# Refining a minibinder against a Persephonella thioredoxin domain

The target is a thioredoxin domain-containing protein from Persephonella, and the sequence used may be one domain of it.

Target sequence: MVNVNKVVIELLYKNGCPACIDIIEMVKSILAELGDYSDSIDFVTLDLFKDNERVVELGMYKCPSLAINGTVHYVGTKPTKEELKNLIVCELSKLLDIKAENR

Starting binder sequence: GSLRKELLEMIREMALERNGPRGGYIIEMMESVASDKLLEKLANIAKNDPDKFAKIVNKLAEKQKGGSEEDFKKNIEKLEKELN

Computed backbone of the complex, before any changes:
């Protein structure tokens, strides 16, 4: 999933996955810390069955898996909040730099 | 239990090696659906006849394109009958 005006976070999720729930809360916490910049971020959960074509396209094969702007960073593991925030901020900074250069 | 997790990881590694991420995701779908007996049979096939294992996984993946969890359960039931 590509959105030229947003950083897109995709989480492969399944019911009964504590690590998946932990990641959802982690993302919510990060977005709260980013304030108005969170308007430039979309967070999407992918269902193993309903979203199988997208999951295969990304190369996700184990819950939880996490991608940012179509690049998978974690498969079957949970990031630390610091790691995830750094990845999100990095992609957000690239987006903002592109917008500034095009003015 | 512990044996079930070991069987799942073994066949996941084989499915990833032979079929790529598509194979791995099929094994992930099996985690909540497949019986221990089926997993034992698949593990034995993976050890003894890797080409047959790869064909089984590929067939499941092709059948599952656009499919629901219910479709997957039915395909697993059919597979278990075929292997008995």

The site on the target combines the helical residues Asn52, Glu53, Val55 and Val56 with loops carrying Lys14, Leu48 to Lys50, and Gly59 to Cys63. The binder is a helical protein of 84 residues. All structures and binding outcomes here come from computation, not from measurement.

Each variant is built on and compared with the template, the best design so far. Mutations are always in the binder.

## Glutamate 17 to lysine, proline 21 to lysine, tyrosine 25 to leucine

In the binder's second helix, Pro21 rests against target Gly59, and Tyr25 against target Asn52, Val56 and Tyr61. Glu17, in the first helix, has no stable contact.

This variant ranks better and becomes the template. Lys21 reaches target Gly59 and Tyr61, Leu25 nestles against target Leu48, Val55 and Tyr61, and Lys17 stays unengaged. Binder Arg22 now forms a salt bridge with target Glu53 and touches target Val56. Leucine may fit this hydrophobic patch better than the bulkier tyrosine, though no mutation is isolated.

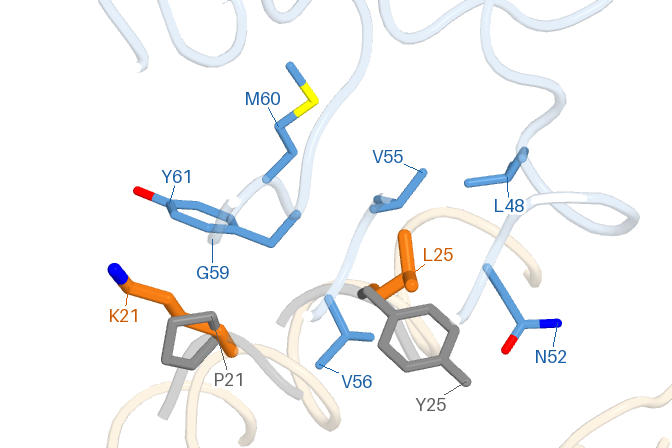
Tyrosine 25 to leucine and proline 21 to lysine near target Leu48, Val55, Gly59 and Tyr61, with old side chains gray, new ones orange and target residues blue. Throughout, dashed lines are the polar contacts of just the one model drawn; the text follows the consensus of the predictions, so the two can differ.

## Glutamate 9 to methionine, arginine 22 to tyrosine

Both original residues form salt bridges: Glu9 with target Lys62, and Arg22 with target Glu53.

The pair is expected to reduce affinity. Met9 makes no lasting contact, and Tyr22 keeps only the packing on target Val56. Losing both charge pairs is a plausible cause.

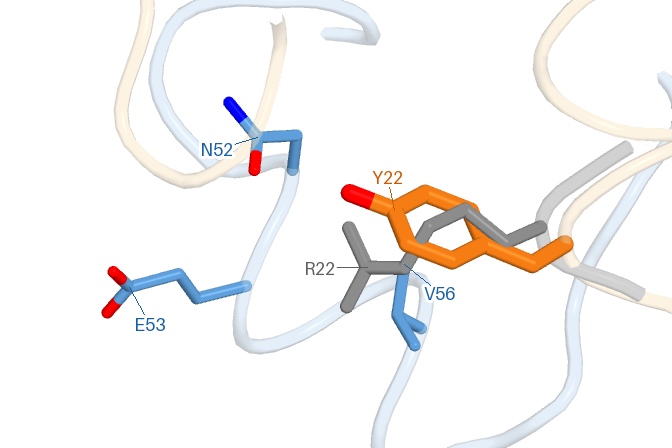
Arginine 22 to tyrosine beside target Asn52, Glu53 and Val56.

## Glutamate 31 to aspartate, asparagine 58 to lysine

Glu31, in the second helix, pairs with target Lys14. Asn58, in the fourth, has no regular partner on the target.

The result is a better predicted binder, and both mutations enter the template. Asp31 keeps the salt bridge with a shorter side chain, Lys58 remains unengaged, and binder Arg12 gains packing on target Tyr61. The contacts do not reveal which mutation helps.

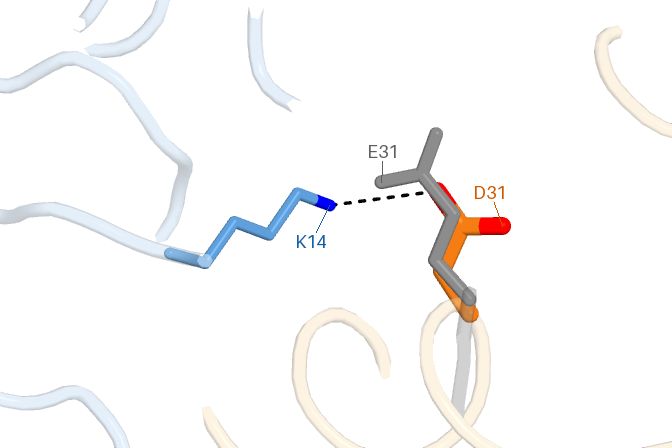
Glutamate 31 to aspartate opposite target Lys14.

## Glycine 1 to proline, methionine 14 to phenylalanine

Neither Gly1, at the binder's tip, nor Met14, in its first helix, holds a contact with the target.

These mutations are predicted to be tolerated, with no gain, so the template stands. Neither new residue engages the target, which fits the unchanged ranking.

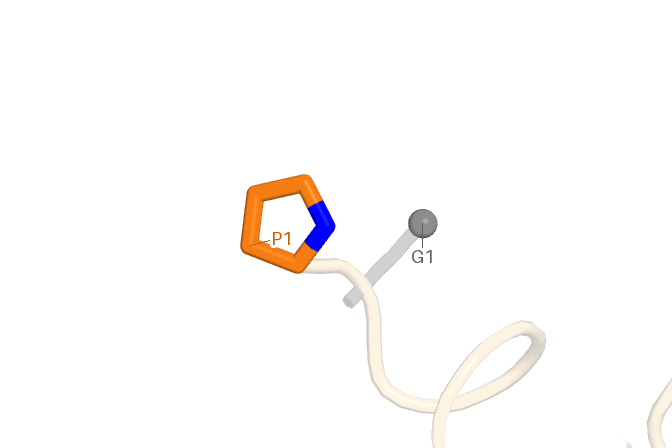
Glycine 1 to proline, with the old binder overlaid on the new pose and no target residue near enough to draw.

## Arginine 22 to lysine, glycine 24 to alanine, aspartate 31 to glutamate

All sit in the second helix. Arg22 pairs with target Glu53, Gly24 grazes target Tyr61, and Asp31 pairs with target Lys14.

The variant ranks worse. Glu31 keeps its salt bridge, but Lys22 only packs on target Val56. Ala24 presses on target Tyr61, while binder Arg12 loses that ring and binder Leu25 loses target Asn52. The added methyl group may unsettle its neighbours' packing.

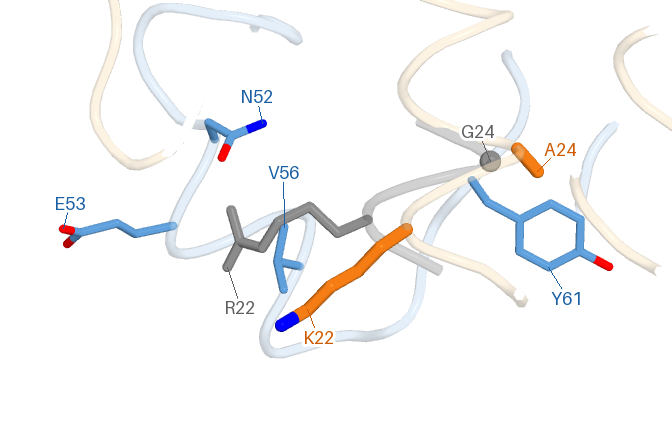
Arginine 22 to lysine and glycine 24 to alanine near target Glu53, Val56 and Tyr61.

## Lysine 5 to glutamate, lysine 37 to aspartate

These lysines, in the first and third helices, have no persistent target contacts.

Predicted affinity is essentially unchanged, and the template is kept. The new acids also lack partners, so charge here seems to matter little.

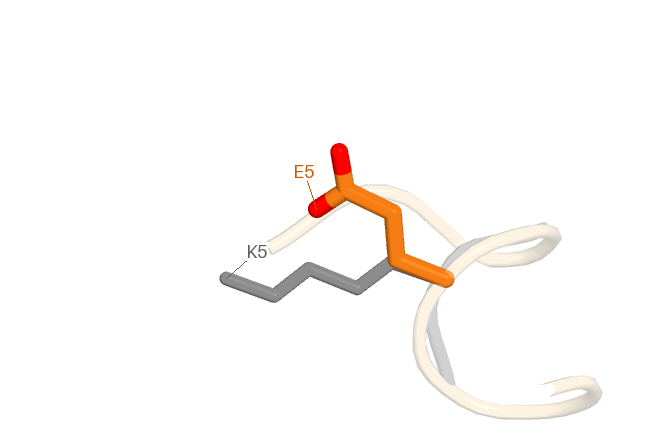
Lysine 5 to glutamate, with no target residue close enough to show.

## Glutamate 28 to arginine, glutamate 69 to aspartate

Glu28, in the second helix, forms a salt bridge with target Lys14, hydrogen bonds to the backbone of target Cys63, and packs on target Leu48, Lys62 and Cys63. Glu69, in the fifth helix, leans on target Phe49.

The combination is predicted to be severely damaging, and no reliable complex emerges. Arginine would bring positive charge between target lysines and could not accept a hydrogen bond as glutamate does. That makes it the likelier culprit, although Asp69 may contribute.

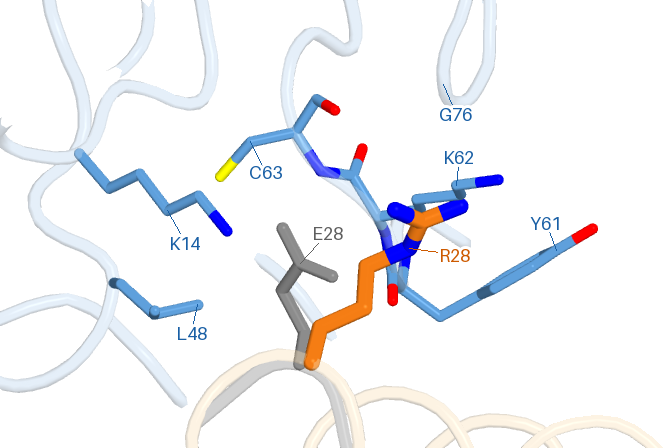
Glutamate 28 to arginine, overlaid on the earlier design's pose, near target Lys14, Lys62 and Cys63.

## Leucine 25 to methionine, glutamate 28 to tyrosine

Leu25 lies against target Leu48, Asn52, Val55 and Tyr61, one helical turn from Glu28 and its polar links to target Lys14 and Cys63.

This variant is expected to be a far weaker binder, and its placement is uncertain. Tyrosine is bulky and uncharged, so it probably cannot replace the glutamate. Methionine's share is unknown.

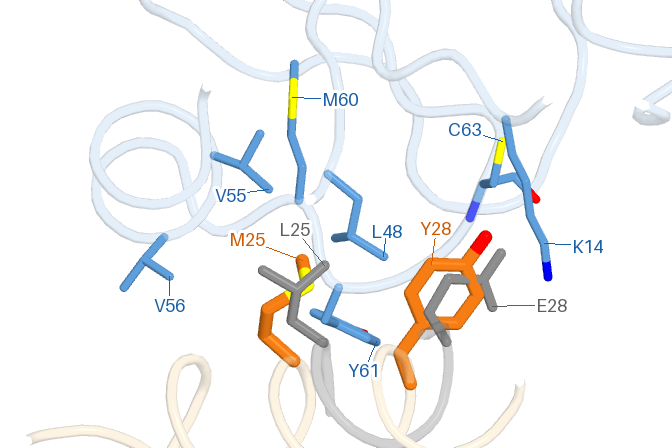
Glutamate 28 to tyrosine and leucine 25 to methionine among target Lys14, Leu48, Val55, Tyr61 and Cys63.

## Leucine 16 to threonine, serine 68 to aspartate

Leu16, in the first helix, packs on target Tyr61. Ser68, in a loop, only brushes target Phe49.

The variant ranks much worse. Asp68 still brushes target Phe49, but Thr16 and binder Arg12 both lose target Tyr61. Threonine is probably too short and polar to cover that ring.

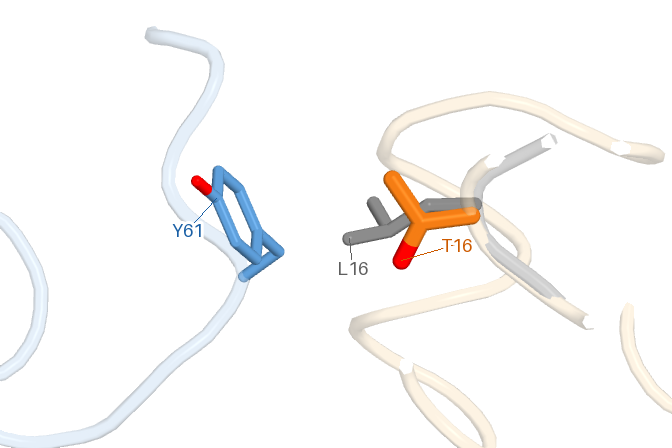
Leucine 16 to threonine beside target Tyr61.

## Arginine 12 to phenylalanine, glycine 24 to asparagine, glycine 67 to serine

Arg12 lies along target Tyr61 and Lys62, despite sharing the lysine's charge. Gly24 skims target Tyr61, and the loop residue Gly67 skims target Phe49 and Asn52.

A large drop in affinity is predicted. Phe12 retains only target Lys62, Asn24 packs on target Tyr61, and Ser67 grazes only target Phe49. Binder Lys21, Arg22 and Leu25 lose target Gly59, Glu53 and Leu48, respectively. A side chain at position 24 may again displace the second helix.

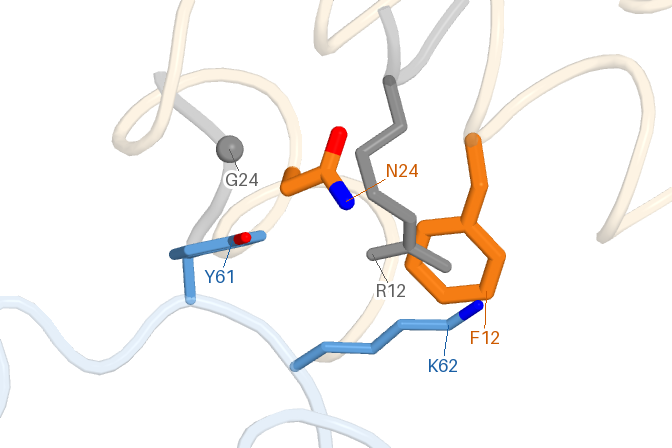
Arginine 12 to phenylalanine and glycine 24 to asparagine near target Tyr61 and Lys62.

## Arginine 12 to lysine, aspartate 31 to asparagine

Arg12 contacts target Tyr61 and Lys62, while Asp31 supplies a negative charge to target Lys14.

This is a much poorer predicted binder. Lys12 trades its packing for a hydrogen bond to the backbone of target Tyr61, and neutral Asn31 scarcely reaches target Lys14. Binder Glu9 loses its salt bridge, and binder Leu25 slips off target Tyr61. Both the acid and arginine's broad, flat end may matter.

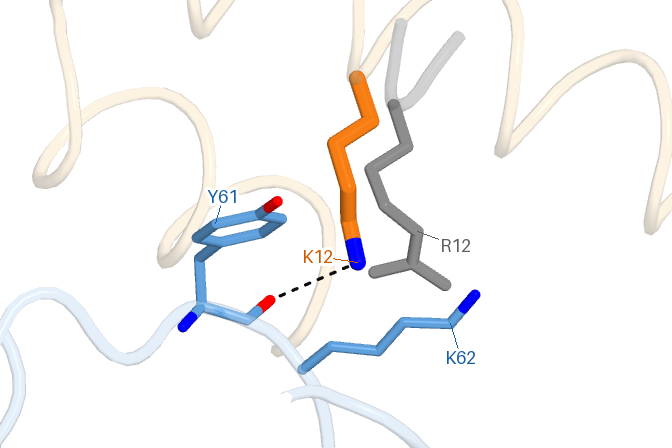
Arginine 12 to lysine next to target Tyr61 and Lys62.

## Arginine 22 to lysine, phenylalanine 72 to leucine

Arg22 engages target Glu53 and Val56. Phe72, in the fifth helix, packs on target Phe49.

The pair is predicted to be tolerated, without displacing the template. Leu72 still meets target Phe49, while Lys22 has no stable partner. Binder Glu28 gains target Tyr61 as binder Arg12 loses it, and binder Leu25 loses target Leu48 and Asn52. These contacts, including Arg22's salt bridge, thus appear dispensable here, which cautions against blaming them alone for earlier losses.

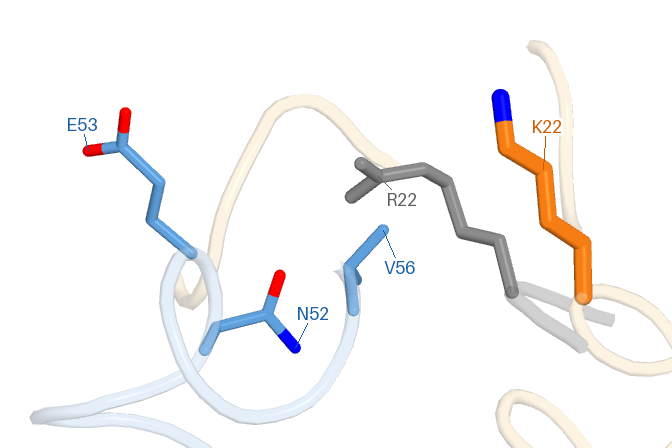
Arginine 22 to lysine near target Asn52, Glu53 and Val56.

## Lysine 21 to proline, aspartate 31 to glutamate

These mutations restore starting residues. Lys21 rests on target Gly59, and Asp31 pairs with target Lys14.

The variant ranks about level, so the template stays. Pro21 and Glu31 preserve those contacts, suggesting that either acid serves at position 31. Since Lys22 and Glu31 have each now appeared in a neutral variant, suspicion for their earlier joint loss falls more on Ala24.

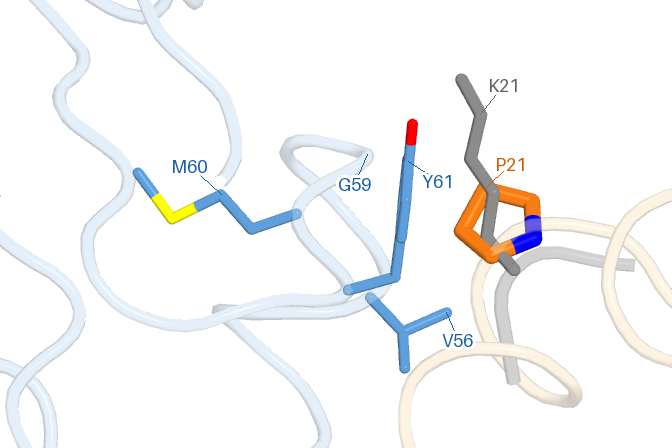
Lysine 21 to proline near target Val56, Gly59 and Tyr61.

## Glutamate 9 to arginine, glutamate 69 to arginine

Glu9 pairs with target Lys62, and Glu69 lies against target Phe49.

These charge reversals are expected to reduce affinity. Arg69 keeps the packing, but Arg9 finds no partner. Binder Arg12 loses target Tyr61, and binder Leu25 loses target Asn52. Added positive charge probably suits this lysine-bearing site poorly.

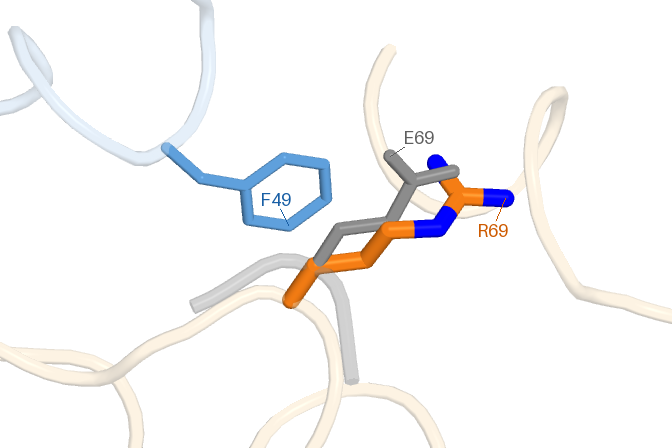
Glutamate 69 to arginine against target Phe49.

## Asparagine 75 to aspartate, glutamate 77 to lysine

Both positions lie in the fifth helix, without stable target contacts.

The mutations are predicted to be advantageous and join the template. Neither new residue engages the target, but binder Arg22 and the backbone of binder Gln64 gain hydrogen bonds to target Asn52. The effect seems indirect, and the contacts do not show how it arises.

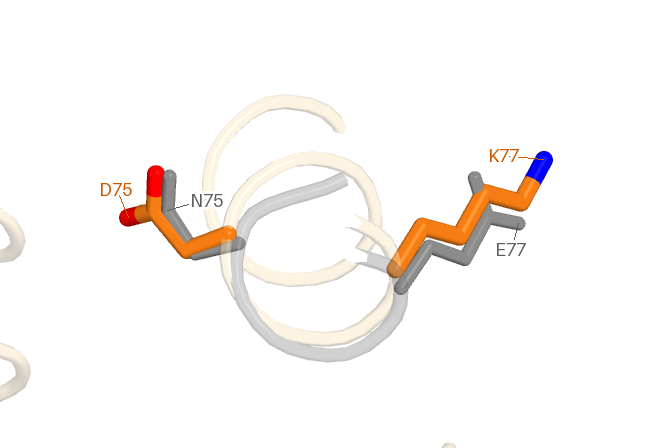
Asparagine 75 to aspartate and glutamate 77 to lysine, with no target residue within drawing range.

## Leucine 25 to arginine, glutamate 28 to proline, glutamate 69 to arginine

Leu25 covers the patch around target Leu48 and Val55, Glu28 links target Lys14 and Cys63, and Glu69 touches target Phe49.

The variant ranks far worse, with no trustworthy binding arrangement. Arg25 would put charge on a hydrophobic surface, while Pro28 removes the acid and could distort the helix. Individual effects cannot be separated.

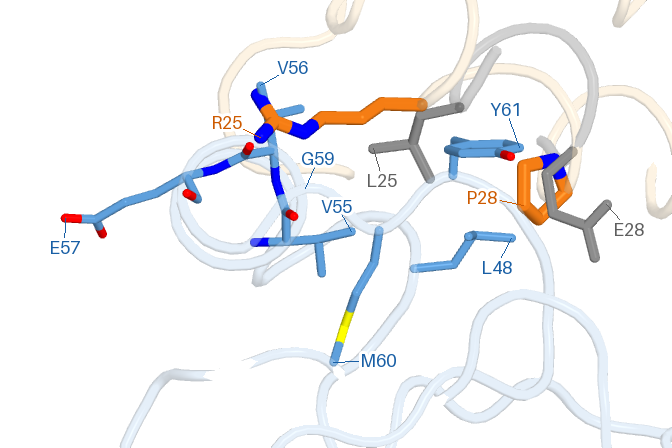
Leucine 25 to arginine and glutamate 28 to proline, overlaid on the earlier design's pose, near target Leu48, Val55 and Tyr61.

## Arginine 22 to phenylalanine, glutamate 69 to leucine

Arg22 now hydrogen bonds to target Asn52 besides contacting target Glu53 and Val56. Glu69 packs on target Phe49.

A much weaker binder is expected. Phe22 keeps only target Val56, and Leu69 stays on target Phe49. An aromatic ring may suit this polar edge less than a flexible, charged side chain, but losing the acid at position 69 could also contribute.

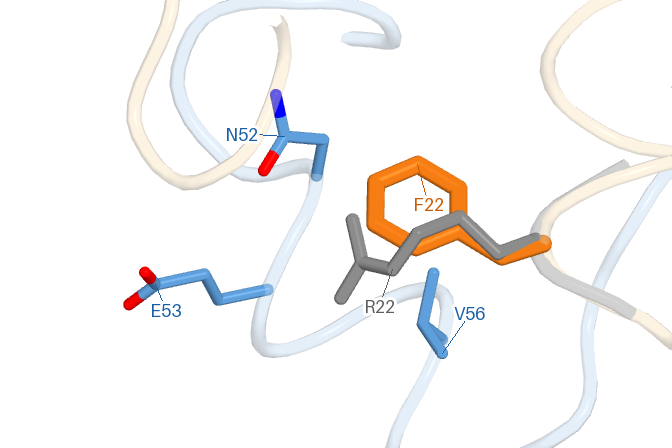
Arginine 22 to phenylalanine beside target Asn52, Glu53 and Val56.

## The resulting design

The best design is the template that gained Asp75 and Lys77, and it also carries Lys17, Lys21, Leu25, Asp31 and Lys58. It ranks far above the start, with a confidently predicted interface.

Final binder sequence: GSLRKELLEMIREMALKRNGKRGGLIIEMMDSVASDKLLEKLANIAKNDPDKFAKIVKKLAEKQKGGSEEDFKKDIKKLEKELN

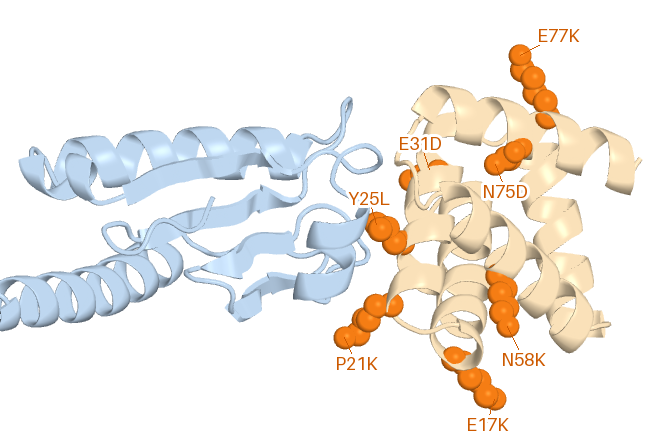
The final complex, with the target pale blue, the binder pale orange and side chains that differ from the start as orange spheres.

## What the target asks of a binder

Because mutations came in groups, these preferences are inferences. The predictions most clearly favor binder Glu28, facing target Lys14 and the Cys63 backbone: every variant replacing it loses a credible pose. They also favor an acid at binder position 31 for target Lys14, and glutamate at position 9 for target Lys62.

For packing, they favor binder Leu25 on target Leu48, Val55 and Tyr61, with binder Leu16 and Arg12 also covering that tyrosine. Target Phe49 is met by binder Met29, which was never varied, Glu69, and phenylalanine or leucine at position 72. Binder Arg22 suits target Asn52 and Glu53, although lysine can be tolerated.

The predictions argue against removing or reversing the interface acids, shortening binder Leu16, adding a side chain at binder Gly24, or placing aromatic rings at binder positions 12 and 22.